# Substitutions in a minibinder against a nuclear transport factor 2 family protein

The target is a nuclear transport factor 2 family protein from Actinomycetes: MRTFDGTDPERFIADFYISFTEELLSSDEEPAAIVDRYHTADVVEFADGHRIDRQKLIDHTRPVRKNRPTLRVEVHEAIADGDRIAARYTLHASQRGKNVSTEVYFFGRFTADGRLREANMLTRAVPTDDSTPGP

The starting design is a helical minibinder of 91 residues: PSRLRRLVDELLAFILELRARGHEDDANAALREFGRYFGSTNPIHMFWIVDLIEDTGDPELIERAARILARLVRDARRALEEAKRRDAAAQ

Predicted complex (target, then binder):
């Protein structure tokens, strides 16, 4: 297990988003295979009450590959206990000349091999950092 | 950028200005309306959702989405104009 007892949960949550995005952009592999590497087949996320399941995650890979975002994850705090991570972080995405920043309050559970099984999130649009790195 | 992406971009600009002015409830209400029609209030997902709609190639679906988004933009613009008037009156 990469996420409990002595593990750095701040690094884990940042690496989760960065690695998933980078793999989608660097590979021609079937999107479902990449989604399954980072999420369980029965994954359920709720973001602001809106349900996101495996199929919705797969659907979203197409805009990611088309727009090729650069992602930076700014972790403010994170704690882990067993299979659970609670974190507050800001996702900075730059794509096609547009910068979008989203603050996230995250409560989720991961499998022992680091795949997301469930999450509940509150998200908040925030002003972007003018020094956003380019592609 | 596509028509739908331009509308989302405009909507988010009004939402962020409402928030910057301290009108959090108005900003949240505008996001909730987008979520009611499109199923997310996460800003990056908002762009991805409209990309998926355009990728269908279905002109009726695209036009319906554009009509809904145009109304949401008008409502957010109206909320921002009212917020500016309240801000001026409070000075």
């Amino acid at each position: 297990m990469r996420t409990f007892d002595g593990t750095d949960p701040e690094r884990f949550i940042a690496d989760f988003y960065i690695s998933f995005t980078e793999e989608l952009l660097s590979s021609d592999e079937e999107p479902a295979a990449i989604v399954d590497r980072y999420h369980t087949a029965d994954v359920v996320e709720f973001a602001d009450g809106h349900r996101i399941d495996r199929q919705k995650l797969i659907d979203h890979t197409r805009p990611v590959r088309k727009n090729r975002p650069t992602l930076r994850v700014e972790v403010h705090e994170a704690i882990a206990d067993g299979d659970r991570i609670a974190a507050r972080y800001t996702l900075h995405a730059s794509q096609r000349g547009k910068n979008v920043s989203t603050e996230v309050y995250f409560f989720g559970r991961f499998t022992a091999d680091g795949r997301l099984r469930e999450a509940n999130m509150l998200t908040r649009a925030v002003p972007t950092d003018d020094s956003t790195p380019g592609p | 950028p596509s028509r739908l992406r331009r509308l989302v971009d405009e909507l988010l600009a009004f939402i962020l200005e409402l928030r910057a002015r301290g009108h959090e409830d108005d900003a949240n209400a505008a996001l909730r309306e987008f979520g009611r029609y499109f199923g997310s209030t996460n800003p990056i997902h908002m762009f991805w959702i409209v990309d998926l709609i355009e990728d269908t190639g279905d002109p009726e679906l695209i036009e319906r989405a554009a009509r809904i988004l145009a109304r949401l933009v008008r409502d957010a613009r109206r909320a921002l104009e009212e917020a500016k008037r309240r801000d001026a009156a409070a000075q």

On one side of the target's binding site is a helical stretch that includes His60, Arg62, Pro63, Lys66 and Asn67. Strands and loops supply the rest: Asp48 and His50, a segment from Ala93 to Thr102, and another from Thr123 to Pro127.

Every structure here is a computer model, and every effect on binding is predicted from such models, not measured. Each mutant is built on the best design so far, called the current lead, and compared with it.

## Asp9 to Gln and His45 to Val

In the mutant with Asp9 to Gln and His45 to Val, the binder's predicted hold on the target is far weaker. In the starting design, Asp9 forms a salt bridge with target Lys98, and His45 rests against target His60. Glutamine has no charge and valine has less reach, so either could be responsible, but the mutant cannot be placed reliably on the target.

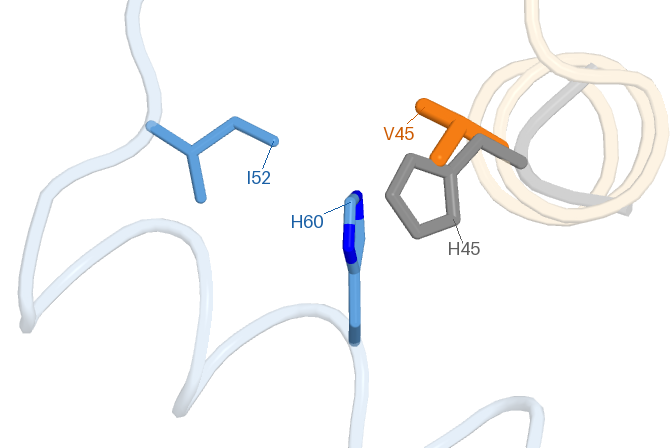
His45 to Val is overlaid on the earlier pose near target Ile52 and His60, with the old side chain gray, the new one orange and target residues blue. These views use one predicted model apiece and draw its polar contacts as dashes; the text follows the consensus of the predictions, so the two can differ.

## Asn42 to Asp and Asp55 to Gly

If we introduce Asn42 to Asp and Asp55 to Gly, we can expect much looser binding. Binder Asn42 only grazes the target, whereas Asp55 pairs with the target's Arg62 and Lys66. No dependable complex emerges. Glycine would remove that charge pairing and may loosen helix 3, though a new acid near target Asp48 could also hurt.

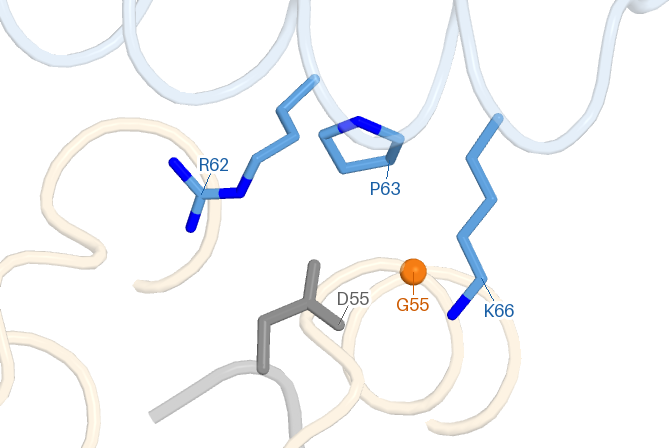
Asp55 to Gly is overlaid on the earlier pose beside target Arg62, Pro63 and Lys66.

## Arg19 to Trp and Thr41 to His

With Arg19 to Trp and Thr41 to His in place, the binder is predicted to fall far short of the current lead. Binder Arg19 lies against target Arg124, despite their like charges, and hydrogen-bonds to the backbone of target Ala125. Binder Thr41 hydrogen-bonds to target Asp48. The bulky new rings may fit poorly, but their positions are uncertain.

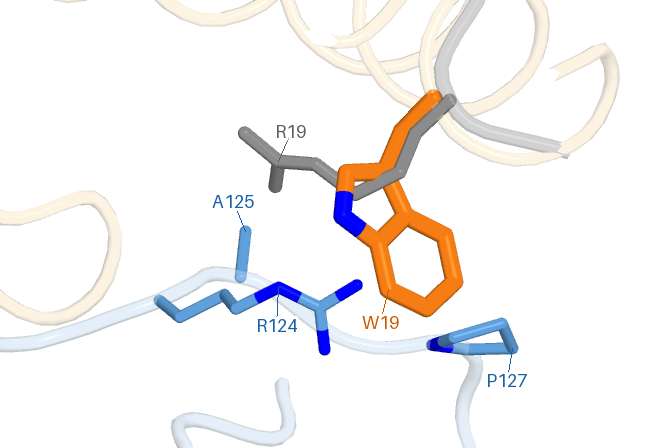
Arg19 to Trp is overlaid on the earlier pose near target Arg124, Ala125 and Pro127.

## Asp55 to Pro

Carrying Asp55 to Pro, the design is expected to be a much weaker binder than the current lead. Although the mutant has no trustworthy pose, chemistry suggests two causes. Proline cannot replace the salt bridges to target Arg62 and Lys66, and it lacks the backbone amide hydrogen that helps hold a helix together.

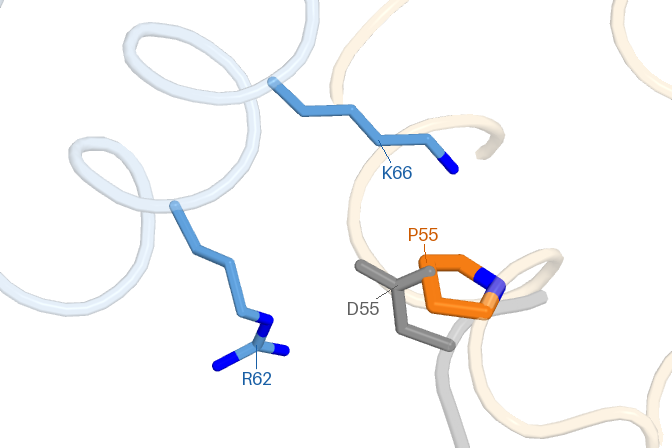
Asp55 to Pro is overlaid on the earlier pose beside target Arg62 and Lys66.

## Ile44 to Val and Ala88 to Glu

All told, the mutant with Ile44 to Val and Ala88 to Glu is predicted to bind more weakly. Binder Ile44 sits against target Ala93, while Ala88, in helix 4, makes no lasting contact. Trimming a methyl group from position 44 may loosen the packing, but the mutant's placement is unclear and neither substitution is tested alone.

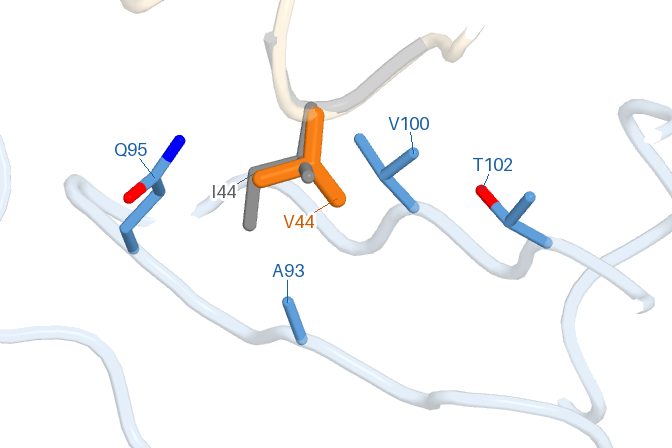
Ile44 to Val is shown among target Ala93, Gln95, Val100 and Thr102.

## Ile44 to Val and His45 to Ser

In the mutant with Ile44 to Val and His45 to Ser, the computed hold on the target is far weaker. The side chains that meet target Ala93 and His60 both shrink, and no convincing pose results. The drop is larger than when Val44 is paired with Glu88, which suggests that the binder's His45 matters.

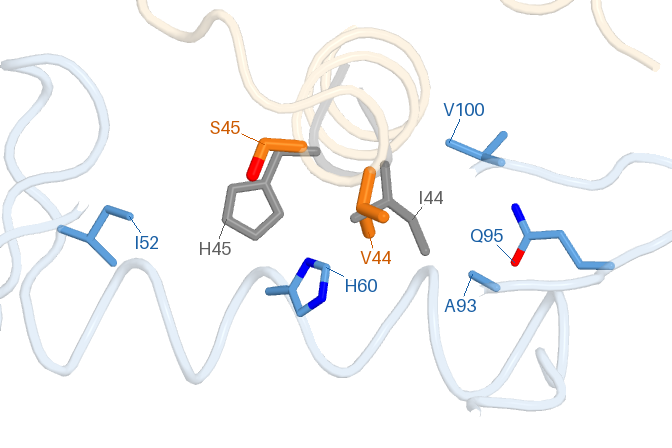
Ile44 to Val and His45 to Ser appear with target Ile52, His60, Ala93, Gln95 and Val100.

## Arg5 to Glu

If we introduce Arg5 to Glu, the prediction is tighter binding. Arg5, in helix 1, only brushes target Asn67 and Gln95, but Glu5 forms a salt bridge with target Arg96. Reversing the charge probably suits this basic patch. Elsewhere, binder Arg19 gains contact with target Val126, and binder Thr41 and Asn42 gain hydrogen bonds to target Thr123 and Thr102, respectively. This mutant becomes the current lead.

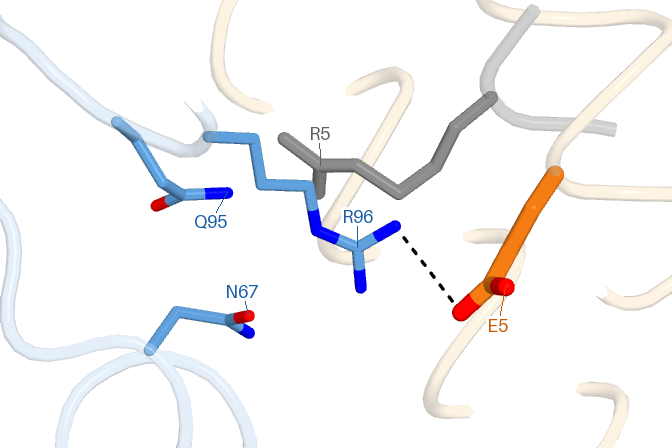
Arg5 to Glu is shown near target Asn67, Gln95 and Arg96.

## Arg19 to Tyr and Asp51 to Tyr

With Arg19 to Tyr and Asp51 to Tyr in place, the binder is predicted to outperform the current lead. Position 19 loses a hydrogen bond to the backbone of target Val126, and its new ring lies against target Ala125 and Pro127. Position 51 gives up a salt bridge to target Lys66 and a hydrogen bond to target Asn67, instead spreading across the target's Arg62, Pro63 and Lys66.

Broader packing may help, as may removing a positive charge near target Arg124. The credit cannot be divided, and both substitutions carry forward.

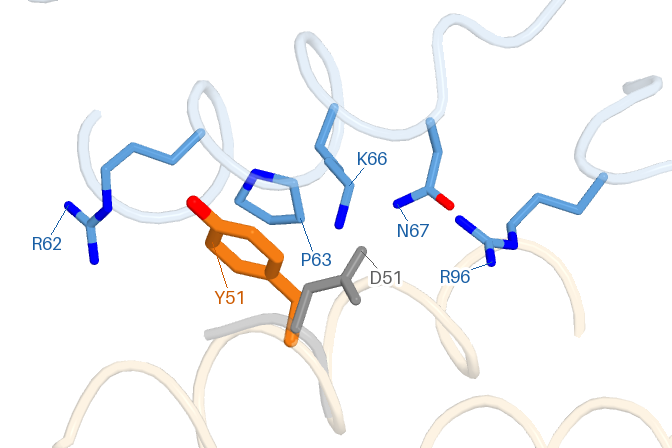
Asp51 to Tyr is shown with target Arg62, Pro63, Lys66, Asn67 and Arg96.

## Leu31 to Tyr and Trp48 to Arg

Carrying Leu31 to Tyr and Trp48 to Arg, the design is expected to be a far weaker binder than the current lead. Binder Leu31 hardly reaches the target, but Trp48 covers the target's His60, Pro63, Val64 and Asn67 and hydrogen-bonds to its Gln95. Arginine may be unwelcome on this basic surface, or Tyr31 may disturb the binder's fold. No reliable pose is available to decide.

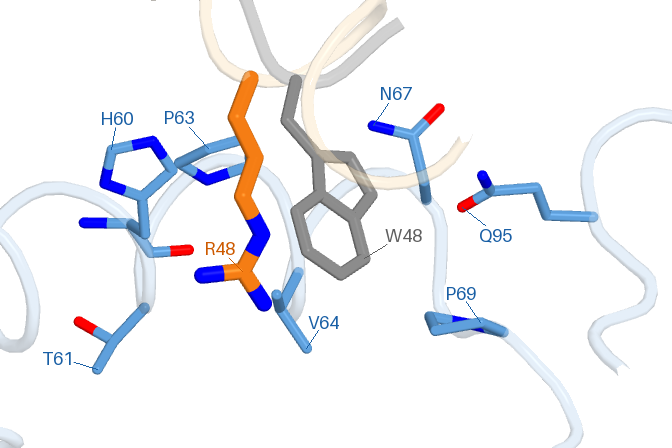
Trp48 to Arg is overlaid on the earlier pose near target His60, Pro63, Val64, Asn67 and Gln95.

## Leu12 to Gly and Ile44 to Thr

Overall, the mutant with Leu12 to Gly and Ile44 to Thr is computed to bind much more weakly. In the current lead, Leu12 contacts target Lys98 and Val100, and Ile44 nestles among target Leu91, Ala93 and Val100. The new arrangement is uncertain, but both substitutions plausibly strip hydrophobic cover from the target's strands.

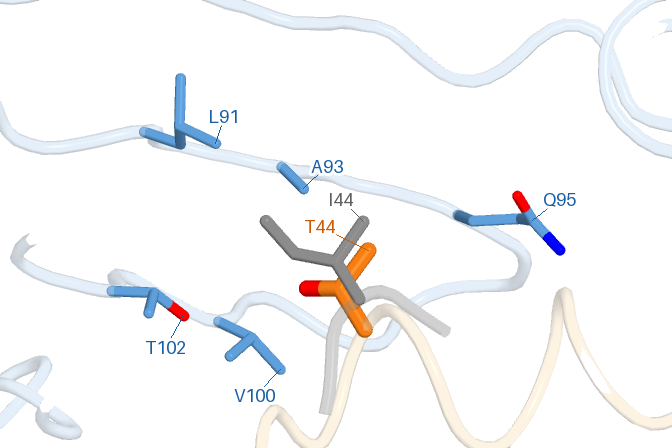
Ile44 to Thr is shown among target Leu91, Ala93, Gln95, Val100 and Thr102.

## Pro1 to Gln and Leu12 to Asp

In the mutant with Pro1 to Gln and Leu12 to Asp, the predicted grip on the target is far weaker. Binder Pro1 only skims target Arg96, so suspicion falls on position 12, although the mutant has no clear pose. Aspartate could in principle pair with target Lys98, but it is a poor partner for the target's nonpolar Val100.

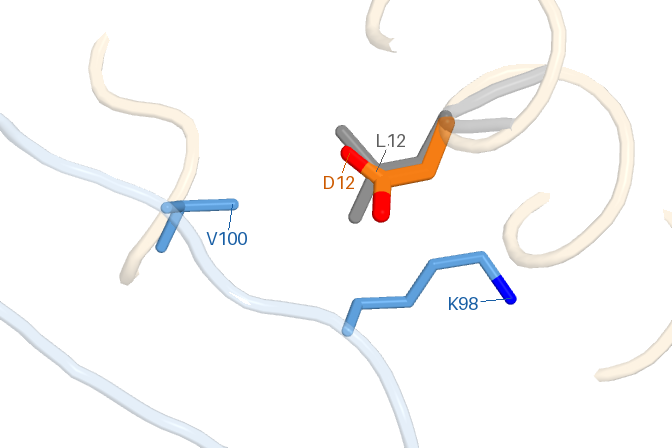
Leu12 to Asp is overlaid on the earlier pose beside target Lys98 and Val100.

## Leu16 to Phe and Asp55 to Asn

If we introduce Leu16 to Phe and Asp55 to Asn, we can expect much looser binding. In the current lead, Leu16 leans on target Lys98 and Asp55 pairs with target Arg62. Phenylalanine may crowd the first contact, while asparagine removes the charge from the second. The modelled complex is too uncertain to confirm either idea.

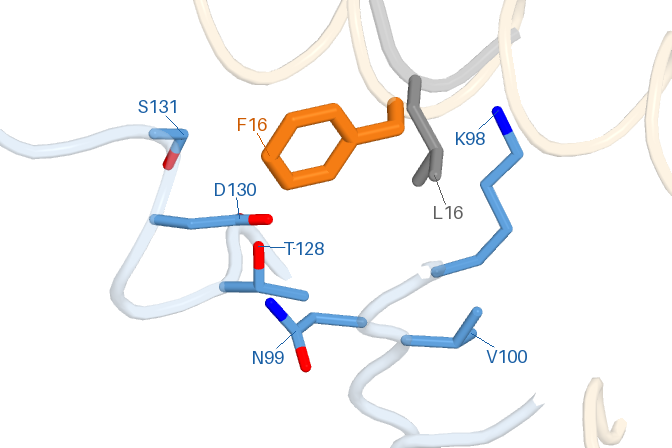
Leu16 to Phe is shown with target residues including Lys98, Asn99 and Val100.

## Tyr19 to Trp and Asn28 to Asp

With Tyr19 to Trp and Asn28 to Asp in place, the binder is predicted to trail the current lead by a wide margin. Tyr19 sits snugly on target Ala125 and Pro127, but the larger Trp19 only grazes them. Position 28 loses its faint contact with target Ala125, and binder Trp48 and Tyr51 shift their contacts along the target's helix. Tryptophan may be the wrong shape for position 19, though it is never tried alone.

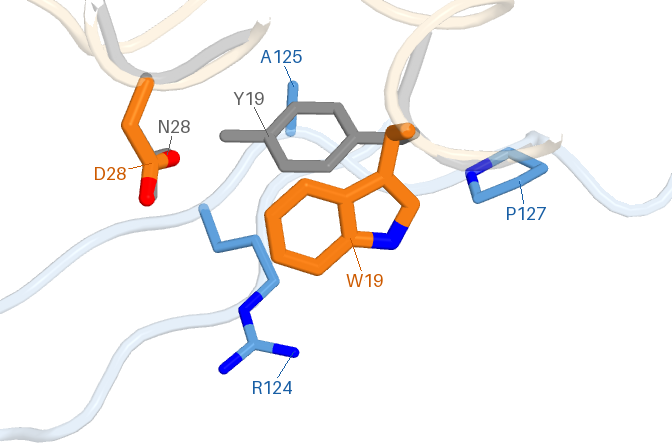
Tyr19 to Trp and Asn28 to Asp appear near target Arg124, Ala125 and Pro127, with the old binder overlaid on the new pose.

## Leu16 to Asp and Ser40 to Thr

Carrying Leu16 to Asp and Ser40 to Thr, the design is expected to bind far less well than the current lead. Binder Leu16 rests on target Lys98, and Ser40 scarcely meets target His50. The mutant's contacts cannot be established. Lysine has a long nonpolar stem, so leucine may serve better here than a short acid does.

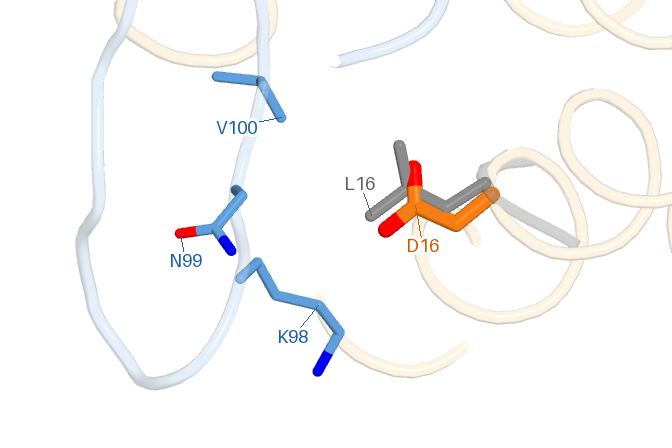
Leu16 to Asp is overlaid on the earlier pose near target Lys98, Asn99 and Val100.

## Thr41 to Asn and Tyr51 to Asp

All told, the mutant with Thr41 to Asn and Tyr51 to Asp is predicted to bind more strongly. In the binder's loop, Thr41 has only marginal contact with target Asp48, whereas Asn41 settles against it and hydrogen-bonds to target His50. The restored Asp51 drops tyrosine's contact with target Arg62 but recovers the salt bridge to target Lys66 and the hydrogen bond to target Asn67. Binder Tyr19 and Asn28 also gain hydrogen bonds to the backbone of target Ala125.

Both substitutions are kept. Since position 51 has changed in both directions within improved pairs, its own preference remains open.

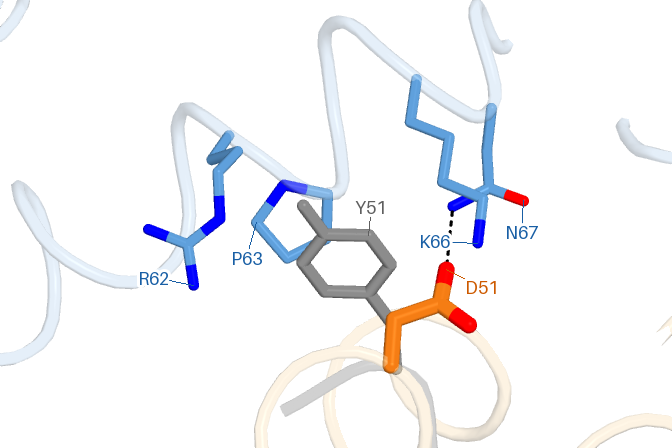
Tyr51 to Asp is shown with target Arg62, Pro63, Lys66 and Asn67.

## Ala13 to Asp and Tyr19 to Leu

In the mutant with Ala13 to Asp and Tyr19 to Leu, the modelled hold on the target is stronger. Ala13 hardly reaches target Lys98, but Asp13 forms a salt bridge with it. Leu19 keeps contact with target Ala125 and Val126, while losing tyrosine's hydrogen bond and its contact with target Pro127. An acid at position 13 may help because it engages the lysine without sacrificing binder Leu12 or Leu16, though Leu19 could also contribute. Both join the current lead.

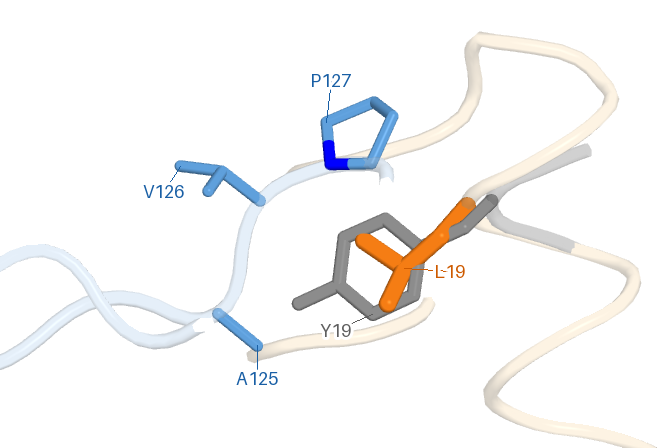
Tyr19 to Leu is shown beside target Ala125, Val126 and Pro127.

## Phe47 to Ile and Leu52 to Pro

If we introduce Phe47 to Ile and Leu52 to Pro, predicted binding holds about steady. Ile47 retains phenylalanine's contact with target Arg96 and adds target Asn67. Leu52 lies on target Asp59, His60 and Pro63, a surface that Pro52 only skims. Binder Asp9 also switches from target Lys98 to Arg96, which loses its bridge to binder Glu5. These contacts do not explain why helix 3 tolerates a proline here. The current lead stays.

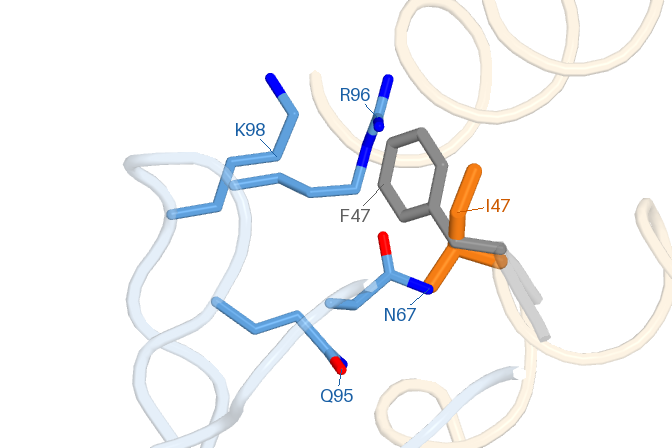
Phe47 to Ile is shown with target Asn67, Gln95, Arg96 and Lys98.

## Glu24 to Asp and Trp48 to Asn

With Glu24 to Asp and Trp48 to Asn in place, the binder is predicted to roughly match the current lead. Either acid at position 24 pairs with target Arg124 and touches target Pro127. Asn48 loses much of tryptophan's packing, but still meets target Pro63 and hydrogen-bonds to target Asn67 and Gln95. Polar contacts may make up for the smaller surface. Neither substitution is kept.

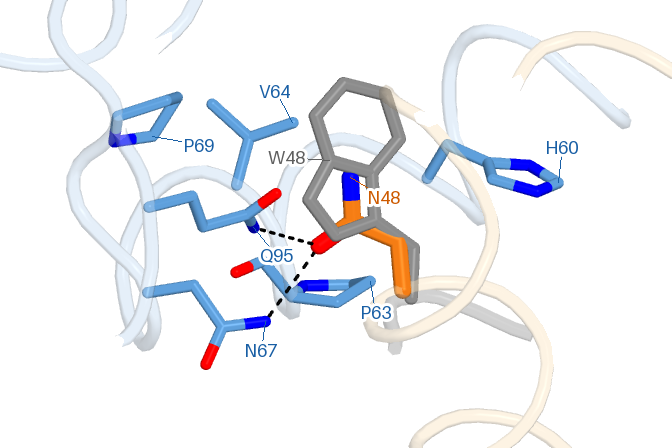
Trp48 to Asn is shown among target His60, Pro63, Val64, Asn67, Pro69 and Gln95.

## Glu5 to Lys and Asp25 to Pro

Carrying Glu5 to Lys and Asp25 to Pro, the design is expected to bind about as well as the current lead. Glu5's salt bridges to target Lys66 and Arg96 disappear, leaving Lys5 near the like charge of that lysine. Pro25 loses aspartate's bridge to target Arg124. The contacts do not account for this tolerance, and they caution against explaining the earlier Arg5 to Glu gain by charge alone. The current lead is unchanged.

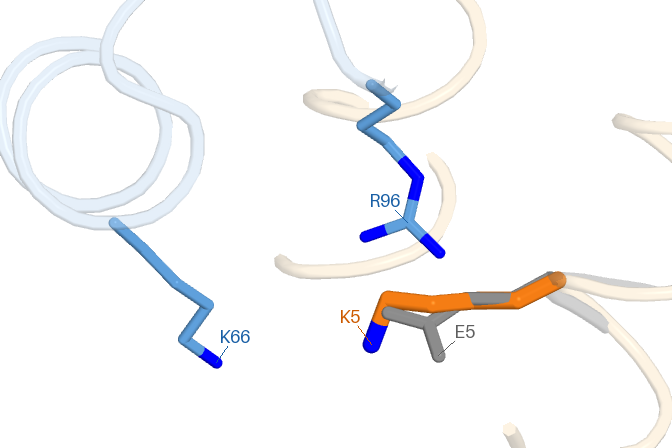
Glu5 to Lys is shown near target Lys66 and Arg96.

## The final design

The best design of the series combines Arg5 to Glu, Ala13 to Asp, Arg19 to Leu and Thr41 to Asn, with position 51 back at its original aspartate. It is predicted to bind far better than the starting design.

Its sequence is: PSRLERLVDELLDFILELLARGHEDDANAALREFGRYFGSNNPIHMFWIVDLIEDTGDPELIERAARILARLVRDARRALEEAKRRDAAAQ

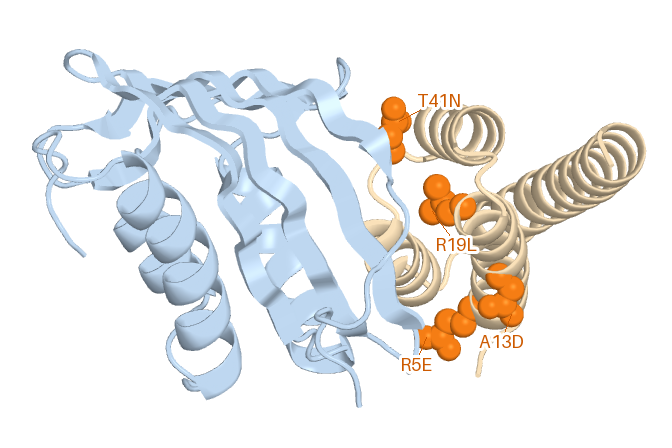
The final complex has the target in pale blue and the binder in pale orange, with side chains that differ from the start as orange spheres.

## What this target wants from a binder

The predictions favor nonpolar packing bordered by acids. On the binder, Leu12, Leu16 and Ile44 cover the target's Ala93, Lys98 and Val100, while leucine or tyrosine at position 19 suits the surface around target Ala125. Binder Trp48 spans the target's helix, though a hydrogen-bonding asparagine appears acceptable. The best design also keeps His45 and uses Asn41 to reach target His50.

Around this core, binder Asp9 and Asp13 meet target Lys98, an acid at position 24 meets target Arg124, and Glu5, Asp51 and Asp55 engage the target's Arg62, Lys66 and Arg96. Asp55 looks especially worth keeping, since every mutant lacking it has far weaker predicted binding. Positions 5, 25, 47, 51 and 52 appear more forgiving.

Most substitutions come in pairs, so the individual warnings are tentative. The predictions favor avoiding glycine or aspartate at binder position 12, aspartate or phenylalanine at 16, tryptophan at 19, smaller side chains at 44 and 45, and arginine at 48.